The starting design is a 63-residue minibinder, two helices followed by a loop tail, set against a DNA alkylation repair protein from Bacteroidota.

Target: MMTIPAQVKAIQKILEANSNPEALEAQQKFVPGELNAYGVRMPVLNELAKQFKTGGFELAASLWKAGMMEEKMLAAKILGLVAKKDPDKTLELIRQFAKGIDNWAVCDTIGMQSVKPIVKTHQQEIFALAEKYNSSKNFWERRLSLVLVEWYTRDPSLHAAIKKLVKPLENDPEYYVRKAVVWINKNFSKGK

Starting design: SVEEEKERIKKELMKLAKEYKKVAKKYGKDSPEARKIYDQRVKLIKQLEKLGEESLFPSFSLL

Backbone model:
Amino acid sequence: MMTIPAQVKAIQKILEANSNPEALEAQQKFVPGELNAYGVRMPVLNELAKQFKTGGFELAASLWKAGMMEEKMLAAKILGLVAKKDPDKTLELIRQFAKGIDNWAVCDTIGMQSVKPIVKTHQQEIFALAEKYNSSKNFWERRLSLVLVEWYTRDPSLHAAIKKLVKPLENDPEYYVRKAVVWINKNFSKGK
Amino acid sequence: SVEEEKERIKKELMKLAKEYKKVAKKYGKDSPEARKIYDQRVKLIKQLEKLGEESLFPSFSLL
């Protein structure tokens, strides 16, 4: 089995080989802050996550530290693929990753894909984490507070708890937080 | 036309992306100077969305 550094290098070579200047330019138009990205399309990222998931938590942490958008997204995807092996470690890494969220795609990958396998077994811990981020000075963490609990919109008994997180953010000064409010409100119908 | 307006906005977004990078490096990403450009870019992104243009990233339900 390859070492973790060798796995990161292999992934980086694949990302470089699949870099698309037109995709990168299009991404730059929709990311209002700084974008550090290769310009790699989602099907390549999904395949890489499956191919390298045996690198586990250590690979996920190393890819996150490498710091490019696709590396952060791969970190979050791999974390989800291995989350059931150690849910507490998964939540620990989500806390570490939250500090480095710099766009909505990275935010949503963490909140949707990293947490998905443990939503049924770790509901209380996930809500506690969302409550922590709900009033954060970092608006990506405020957005994450809603994304973390989106899976629970499918359970009507949890709608009141989710709405308590939504209410303080309805008039949030940040567009990408208000956009998440619109999104999660639409998703309550999924739990009919 | 709608297509001409979309192209005008896309060109301005690319111009502002270059300006954002310079200003954020010089003054920091949390500076008032960087924030002003960030907000300008968000306004233009909202206009593109109203004109039917969408990001290359899938919706939340497709991630």

The binder's first helix lies along target Glu25, Gln28 and Lys29. Its second covers target Phe30, Pro32 and Tyr175 and forms salt bridges with Glu174 and Lys179, while the tail reaches toward target Trp104. All structures and binding outcomes here are computed, not measured. Each variant is compared with the parent sequence, the best design up to that point.

## Positions 45, 56 and 57

What does p.Ile45Val/p.Leu56Met/p.Phe57Met do? It is predicted to be tolerated, and the parent stays. The shorter Val45 keeps target Phe30 but loses Pro32. Met56 still meets target Ala26, and Met57 trades target Ala105 for Val31, so the nonpolar contacts are mostly preserved.

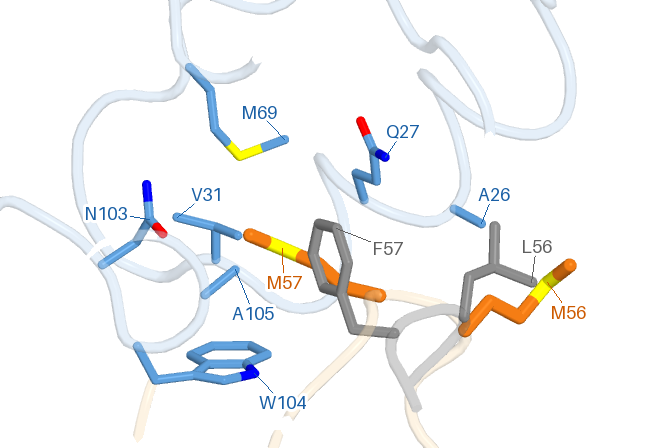
Mutations p.Leu56Met/p.Phe57Met near target Ala26, Gln27, Met69 and Trp104, with old side chains gray, new ones orange and target residues blue. Only one of the repeated predictions is pictured each time, with dashes for its possible hydrogen bonds; a bond that most other predictions lack is treated as absent in the text.

## Positions 10 and 13

How does p.Lys10His/p.Leu13Gly fare? Predicted binding is about the same, so neither mutation is kept. Gly13 gives up leucine's contact with target Lys29, while His10 retains that residue and hydrogen-bonds to target Glu25. Binder Leu48 and Glu53 also engage Lys29, perhaps compensating.

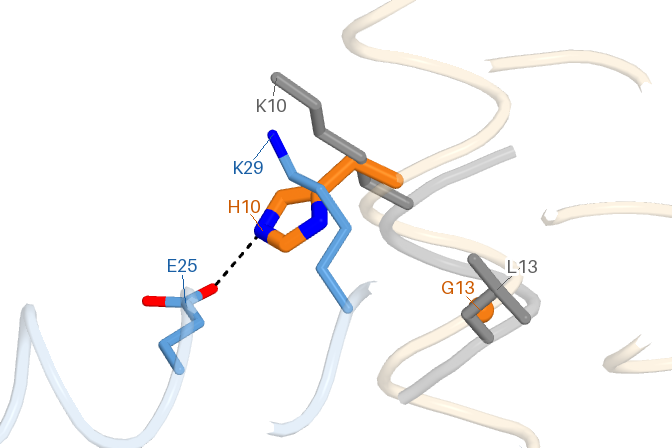
Mutations p.Lys10His/p.Leu13Gly beside target Glu25 and Lys29.

## Positions 48, 49 and 61

What follows from p.Leu48Thr/p.Glu49Gln/p.Ser61Asn? The variant is expected to be a much weaker binder and is dropped. It cannot be placed reliably on the target. In the parent, Leu48 rests on target Phe30, Glu49 bonds to target Tyr175 and Lys179, and Ser61 has no lasting contact. Losing the nonpolar bulk or the negative charge could explain the result.

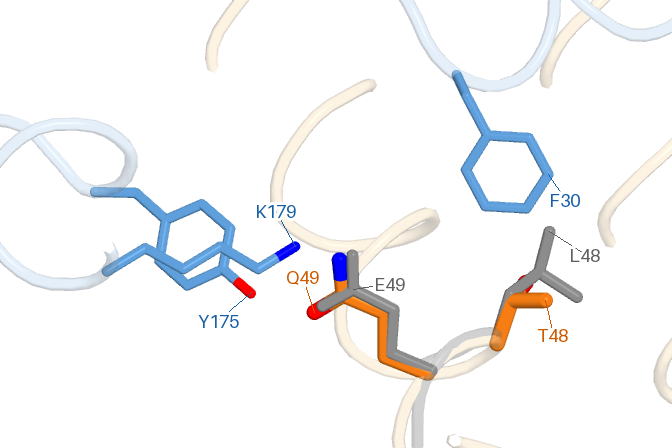
Mutations p.Leu48Thr/p.Glu49Gln overlaid on the parent's pose, with target Phe30, Tyr175 and Lys179.

## Positions 49 and 58

And p.Glu49Arg/p.Pro58Met? This pair is predicted to destabilize the complex greatly, leaving the parent in place. Again no dependable pose emerges. Binder Pro58 only grazed target Trp104, so the likelier cause is Arg49, which puts a positive charge where glutamate paired with target Lys179.

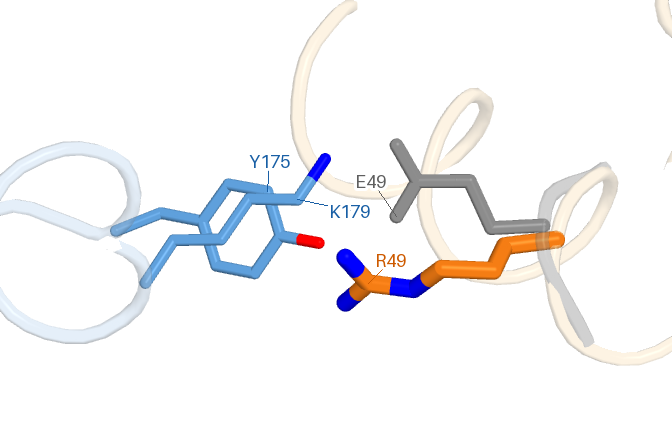
Mutation p.Glu49Arg overlaid on the parent's pose, near target Tyr175 and Lys179.

## Positions 10 and 14

What happens with p.Lys10Gln/p.Met14Leu? Predicted binding is stronger, and this becomes the parent sequence. Neutral Gln10 hydrogen-bonds to target Lys29, where lysine only lay against it. Leu14 keeps target Glu25 and Lys29 but lets go of Gln28. The new bond may help, though the two mutations' effects cannot be separated.

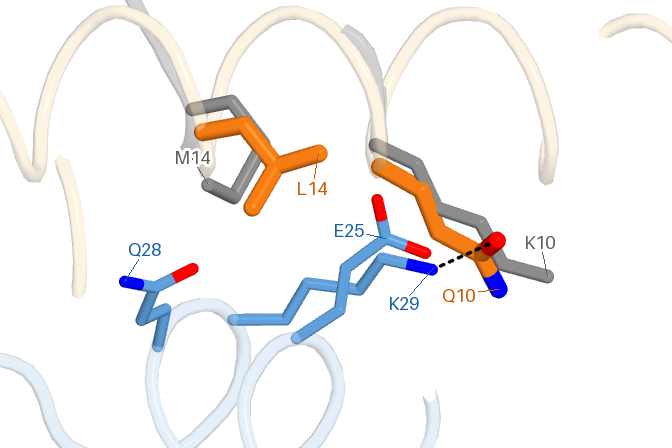
Mutations p.Lys10Gln/p.Met14Leu with target Glu25, Gln28 and Lys29.

## Positions 58 and 60

Does p.Pro58Tyr/p.Phe60Ile change anything? Predicted binding hardly moves, and the parent is retained. Tyr58 loses proline's faint contacts with target Trp104 and Asp108. Ile60 settles against target Asp108 and Gln113, whereas phenylalanine brushed Met42. These polar neighbors may offer isoleucine little.

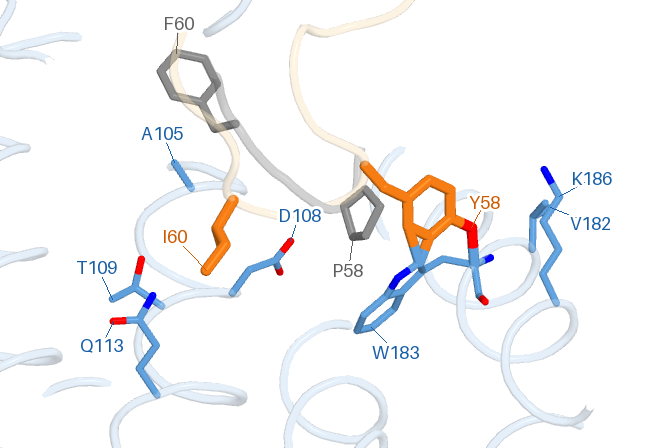
Mutations p.Pro58Tyr/p.Phe60Ile near target Asp108, Gln113 and Trp183.

## Positions 58 and 60 again

What about p.Pro58Ile/p.Phe60Leu? It is predicted to be tolerated, without displacing the parent. Ile58 moves onto target Phe30, and Leu60 skims target Met42 as phenylalanine did. Binder Ser59 takes over target Trp104 from binder Phe57, suggesting a tail that rearranges easily.

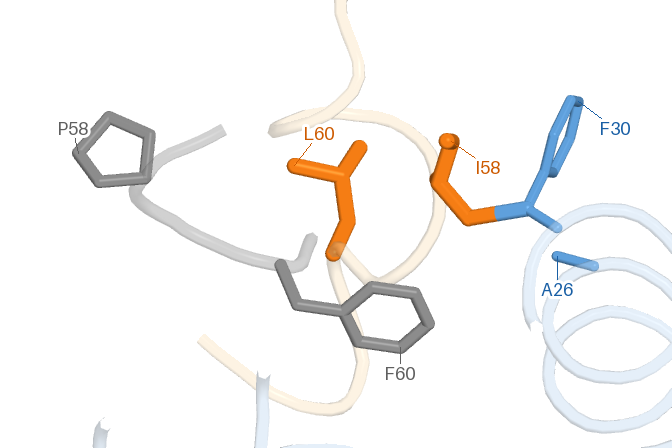
Mutations p.Pro58Ile/p.Phe60Leu with target Ala26 and Phe30, the old binder overlaid on the new pose.

## Positions 13, 45 and 60

Where does p.Leu13Ile/p.Ile45Val/p.Phe60His lead? It is predicted to be damaging and is set aside. Ile13 still touches target Lys29, His60 moves to target Trp183, and Val45 again loses target Pro32. Since Val45 also appeared in a tolerated variant, the contacts point to no clear cause.

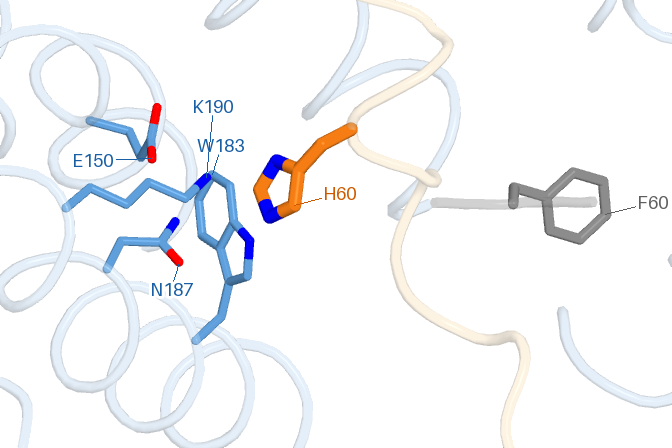
Mutation p.Phe60His near target Trp183 and Asn187, the old binder overlaid on the new pose.

## Positions 49 and 59

How does the complex respond to p.Glu49Met/p.Ser59Tyr? Predicted binding is far weaker, so the parent stands. The binder adopts a different pose, with Met49 on target Phe30 and Tyr59 lacking even serine's light touch on target Trp104. Methionine cannot reproduce glutamate's bonds to target Tyr175 and Lys179. Each replacement of Glu49 has had companion mutations, but together they suggest that its carboxylate anchors the binder.

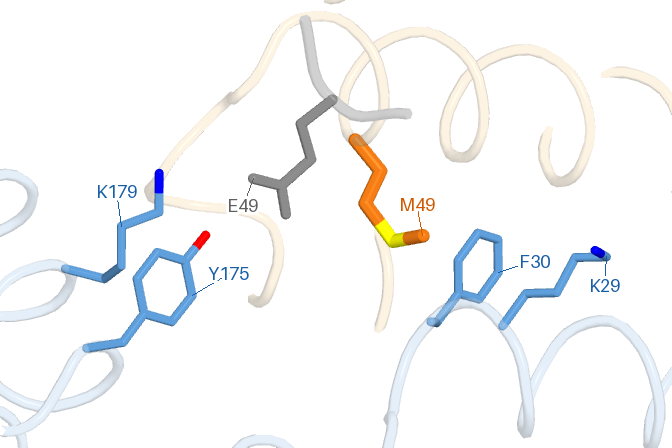
Mutation p.Glu49Met with target Phe30, Tyr175 and Lys179.

## Positions 14 and 57

What comes of p.Leu14Tyr/p.Phe57Arg? This variant is expected to be a weaker binder and is not kept. Tyr14 exchanges target Lys29 for Gln28, and charged Arg57 scarcely reaches target Trp104, on which phenylalanine rested. Either lost contact could matter. Binder Leu56 moves onto Trp104 and binder Leu48 and Glu53 engage Lys29, apparently without making up the difference.

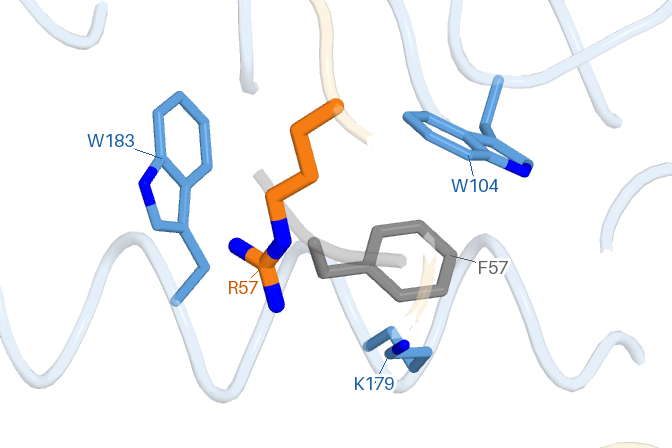
Mutation p.Phe57Arg near target Trp104, Lys179 and Trp183, the old binder overlaid on the new pose.

## Positions 58 and 63

Does p.Pro58Ser/p.Leu63Met make a difference? Predicted binding is essentially unchanged, and the parent remains. Neither new residue holds a lasting contact, but there was probably little to lose: Pro58 only brushed target Trp104 and Asp108, and Leu63 target Glu22, Ala23 and Arg41.

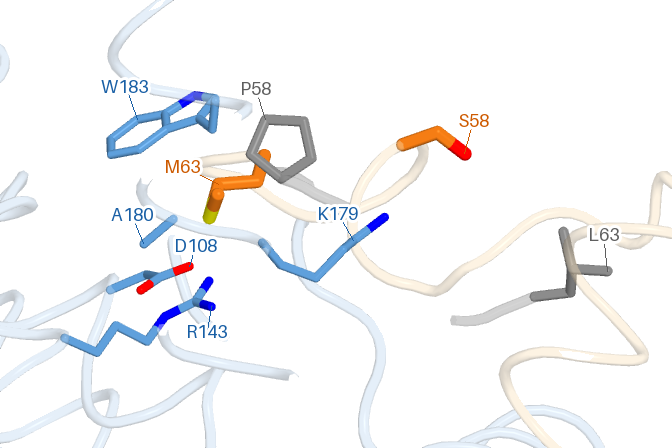
Mutations p.Pro58Ser/p.Leu63Met near target Asp108, Arg143 and Trp183, the old binder overlaid on the new pose.

## Positions 41 and 46

What is the effect of p.Arg41Gln/p.Lys46Gln? It is predicted to stabilize the complex, and both mutations are carried forward. Binder Arg41 hydrogen-bonded to the target backbone at Gln28, Val31 and Pro32; Gln41 bonds to the Gly33 backbone instead and still lies on Pro32. Gln46 keeps target Tyr175 while removing a positive charge near target Arg178. Binder Ala17 also gains target Gln28. Relief of repulsion is a plausible reason, though neither mutation is tested alone.

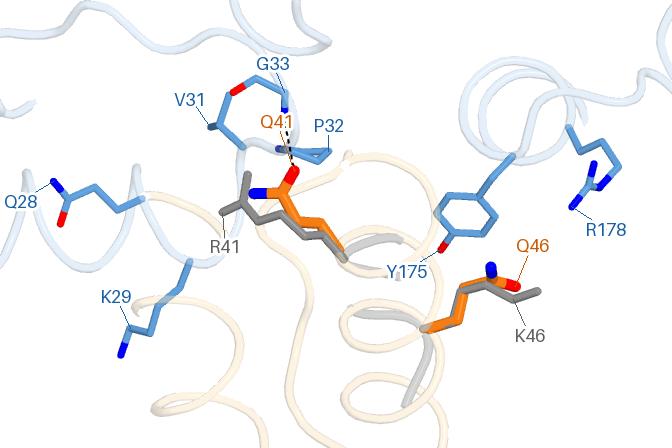
Mutations p.Arg41Gln/p.Lys46Gln with target Pro32, Gly33, Tyr175 and Arg178.

## Positions 10 and 35

How does p.Gln10Asn/p.Arg35Gln compare? It is predicted to be severely damaging and is discarded. The shorter Asn10 touches target Lys29 without a hydrogen bond, and Gln35 loses arginine's salt bridge to target Glu174. The pose shifts, and binder Ala17 leaves target Gln28. The starting design also lacked that hydrogen bond, which makes the salt bridge the likelier explanation.

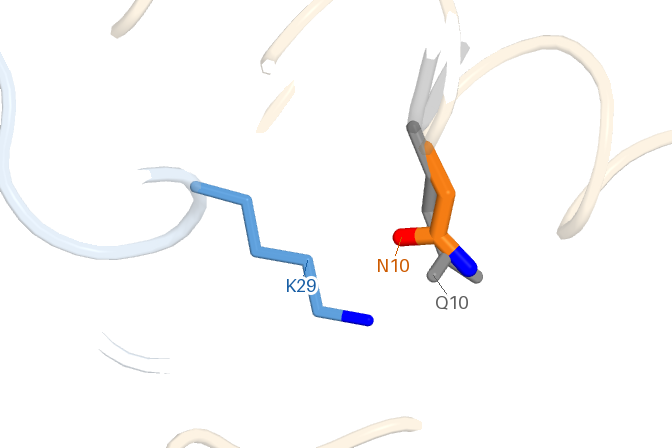
Mutation p.Gln10Asn beside target Lys29.

## Positions 57 and 63

What does p.Phe57Met/p.Leu63Ile bring? The variant is expected to bind about as well as the parent, which stays. Met57 keeps target Trp104 and adds Tyr176 and Lys179. Ile63 skims target Met112 and Gln113, where leucine had no regular partner. Methionine again seems an adequate nonpolar substitute at 57.

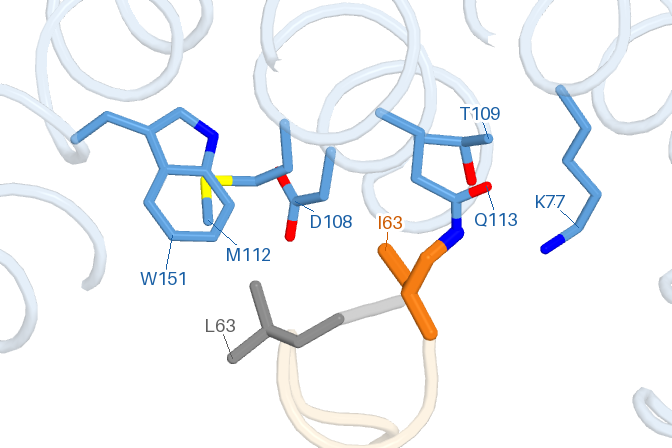
Mutation p.Leu63Ile near target Met112 and Gln113.

## Positions 10, 54 and 56

What results from p.Gln10Lys/p.Glu54Ile/p.Leu56Phe? The combination is predicted to be advantageous and becomes the parent sequence. Lys10 keeps target Lys29 but loses the hydrogen bond, so that bond appears dispensable. Ile54, replacing a glutamate with no stable partner, covers target Phe30, while Phe56 gives up leucine's contact there. Binder Tyr38, Leu62 and Leu63 gain target Phe139, Phe30 and Gln27, respectively. Better nonpolar packing may explain the gain, but no single mutation can be credited.

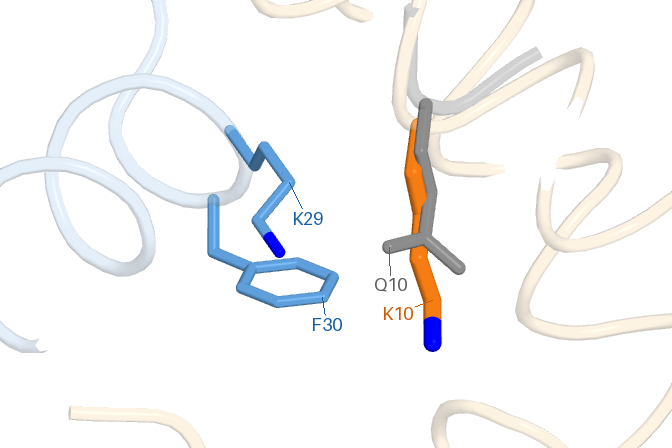
Mutation p.Gln10Lys with target Lys29 and Phe30.

## What the predictions favor

That last variant is the best overall. It carries p.Met14Leu/p.Arg41Gln/p.Lys46Gln/p.Glu54Ile/p.Leu56Phe, has a confidently modelled interface, and is expected to be a much stronger binder than the starting design.

Final design: SVEEEKERIKKELLKLAKEYKKVAKKYGKDSPEARKIYDQQVKLIQQLEKLGEISFFPSFSLL

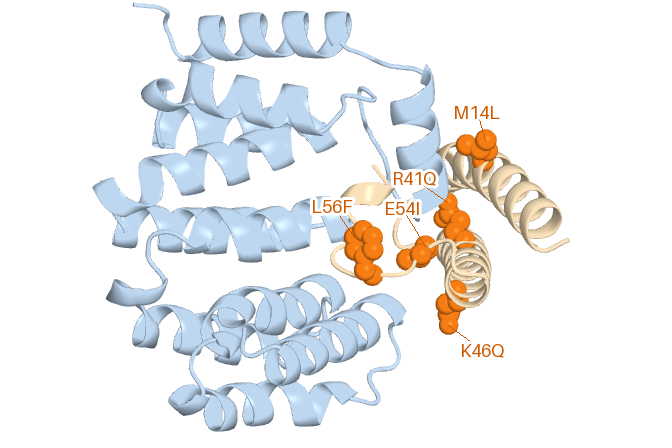
The final complex, with the target pale blue, the binder pale orange and side chains that differ from the start as orange spheres.

The predictions favor two charged anchors on the binder: Glu49 for target Tyr175 and Lys179, and Arg35 for target Glu174. Target Phe30 and Pro32 suit nonpolar cover, supplied by binder Tyr38, Val42, Ile45, Leu48, Ile54 and Leu62. Binder Leu13 and Leu14 lie along target Lys29, and neutral glutamines at binder positions 41 and 46 suit the target's Gly33 backbone and the surroundings of its Arg178.

The tail accepts more variety, although in the final model its Phe57, Pro58, Phe60 and Leu63 settle around target Trp104 and Trp183. Because mutations always came in groups, the cautions are inferences: avoid replacing Glu49 or Arg35, avoid positive charge facing target Arg178 or Lys179, and keep binder positions 14, 48 and 57 nonpolar.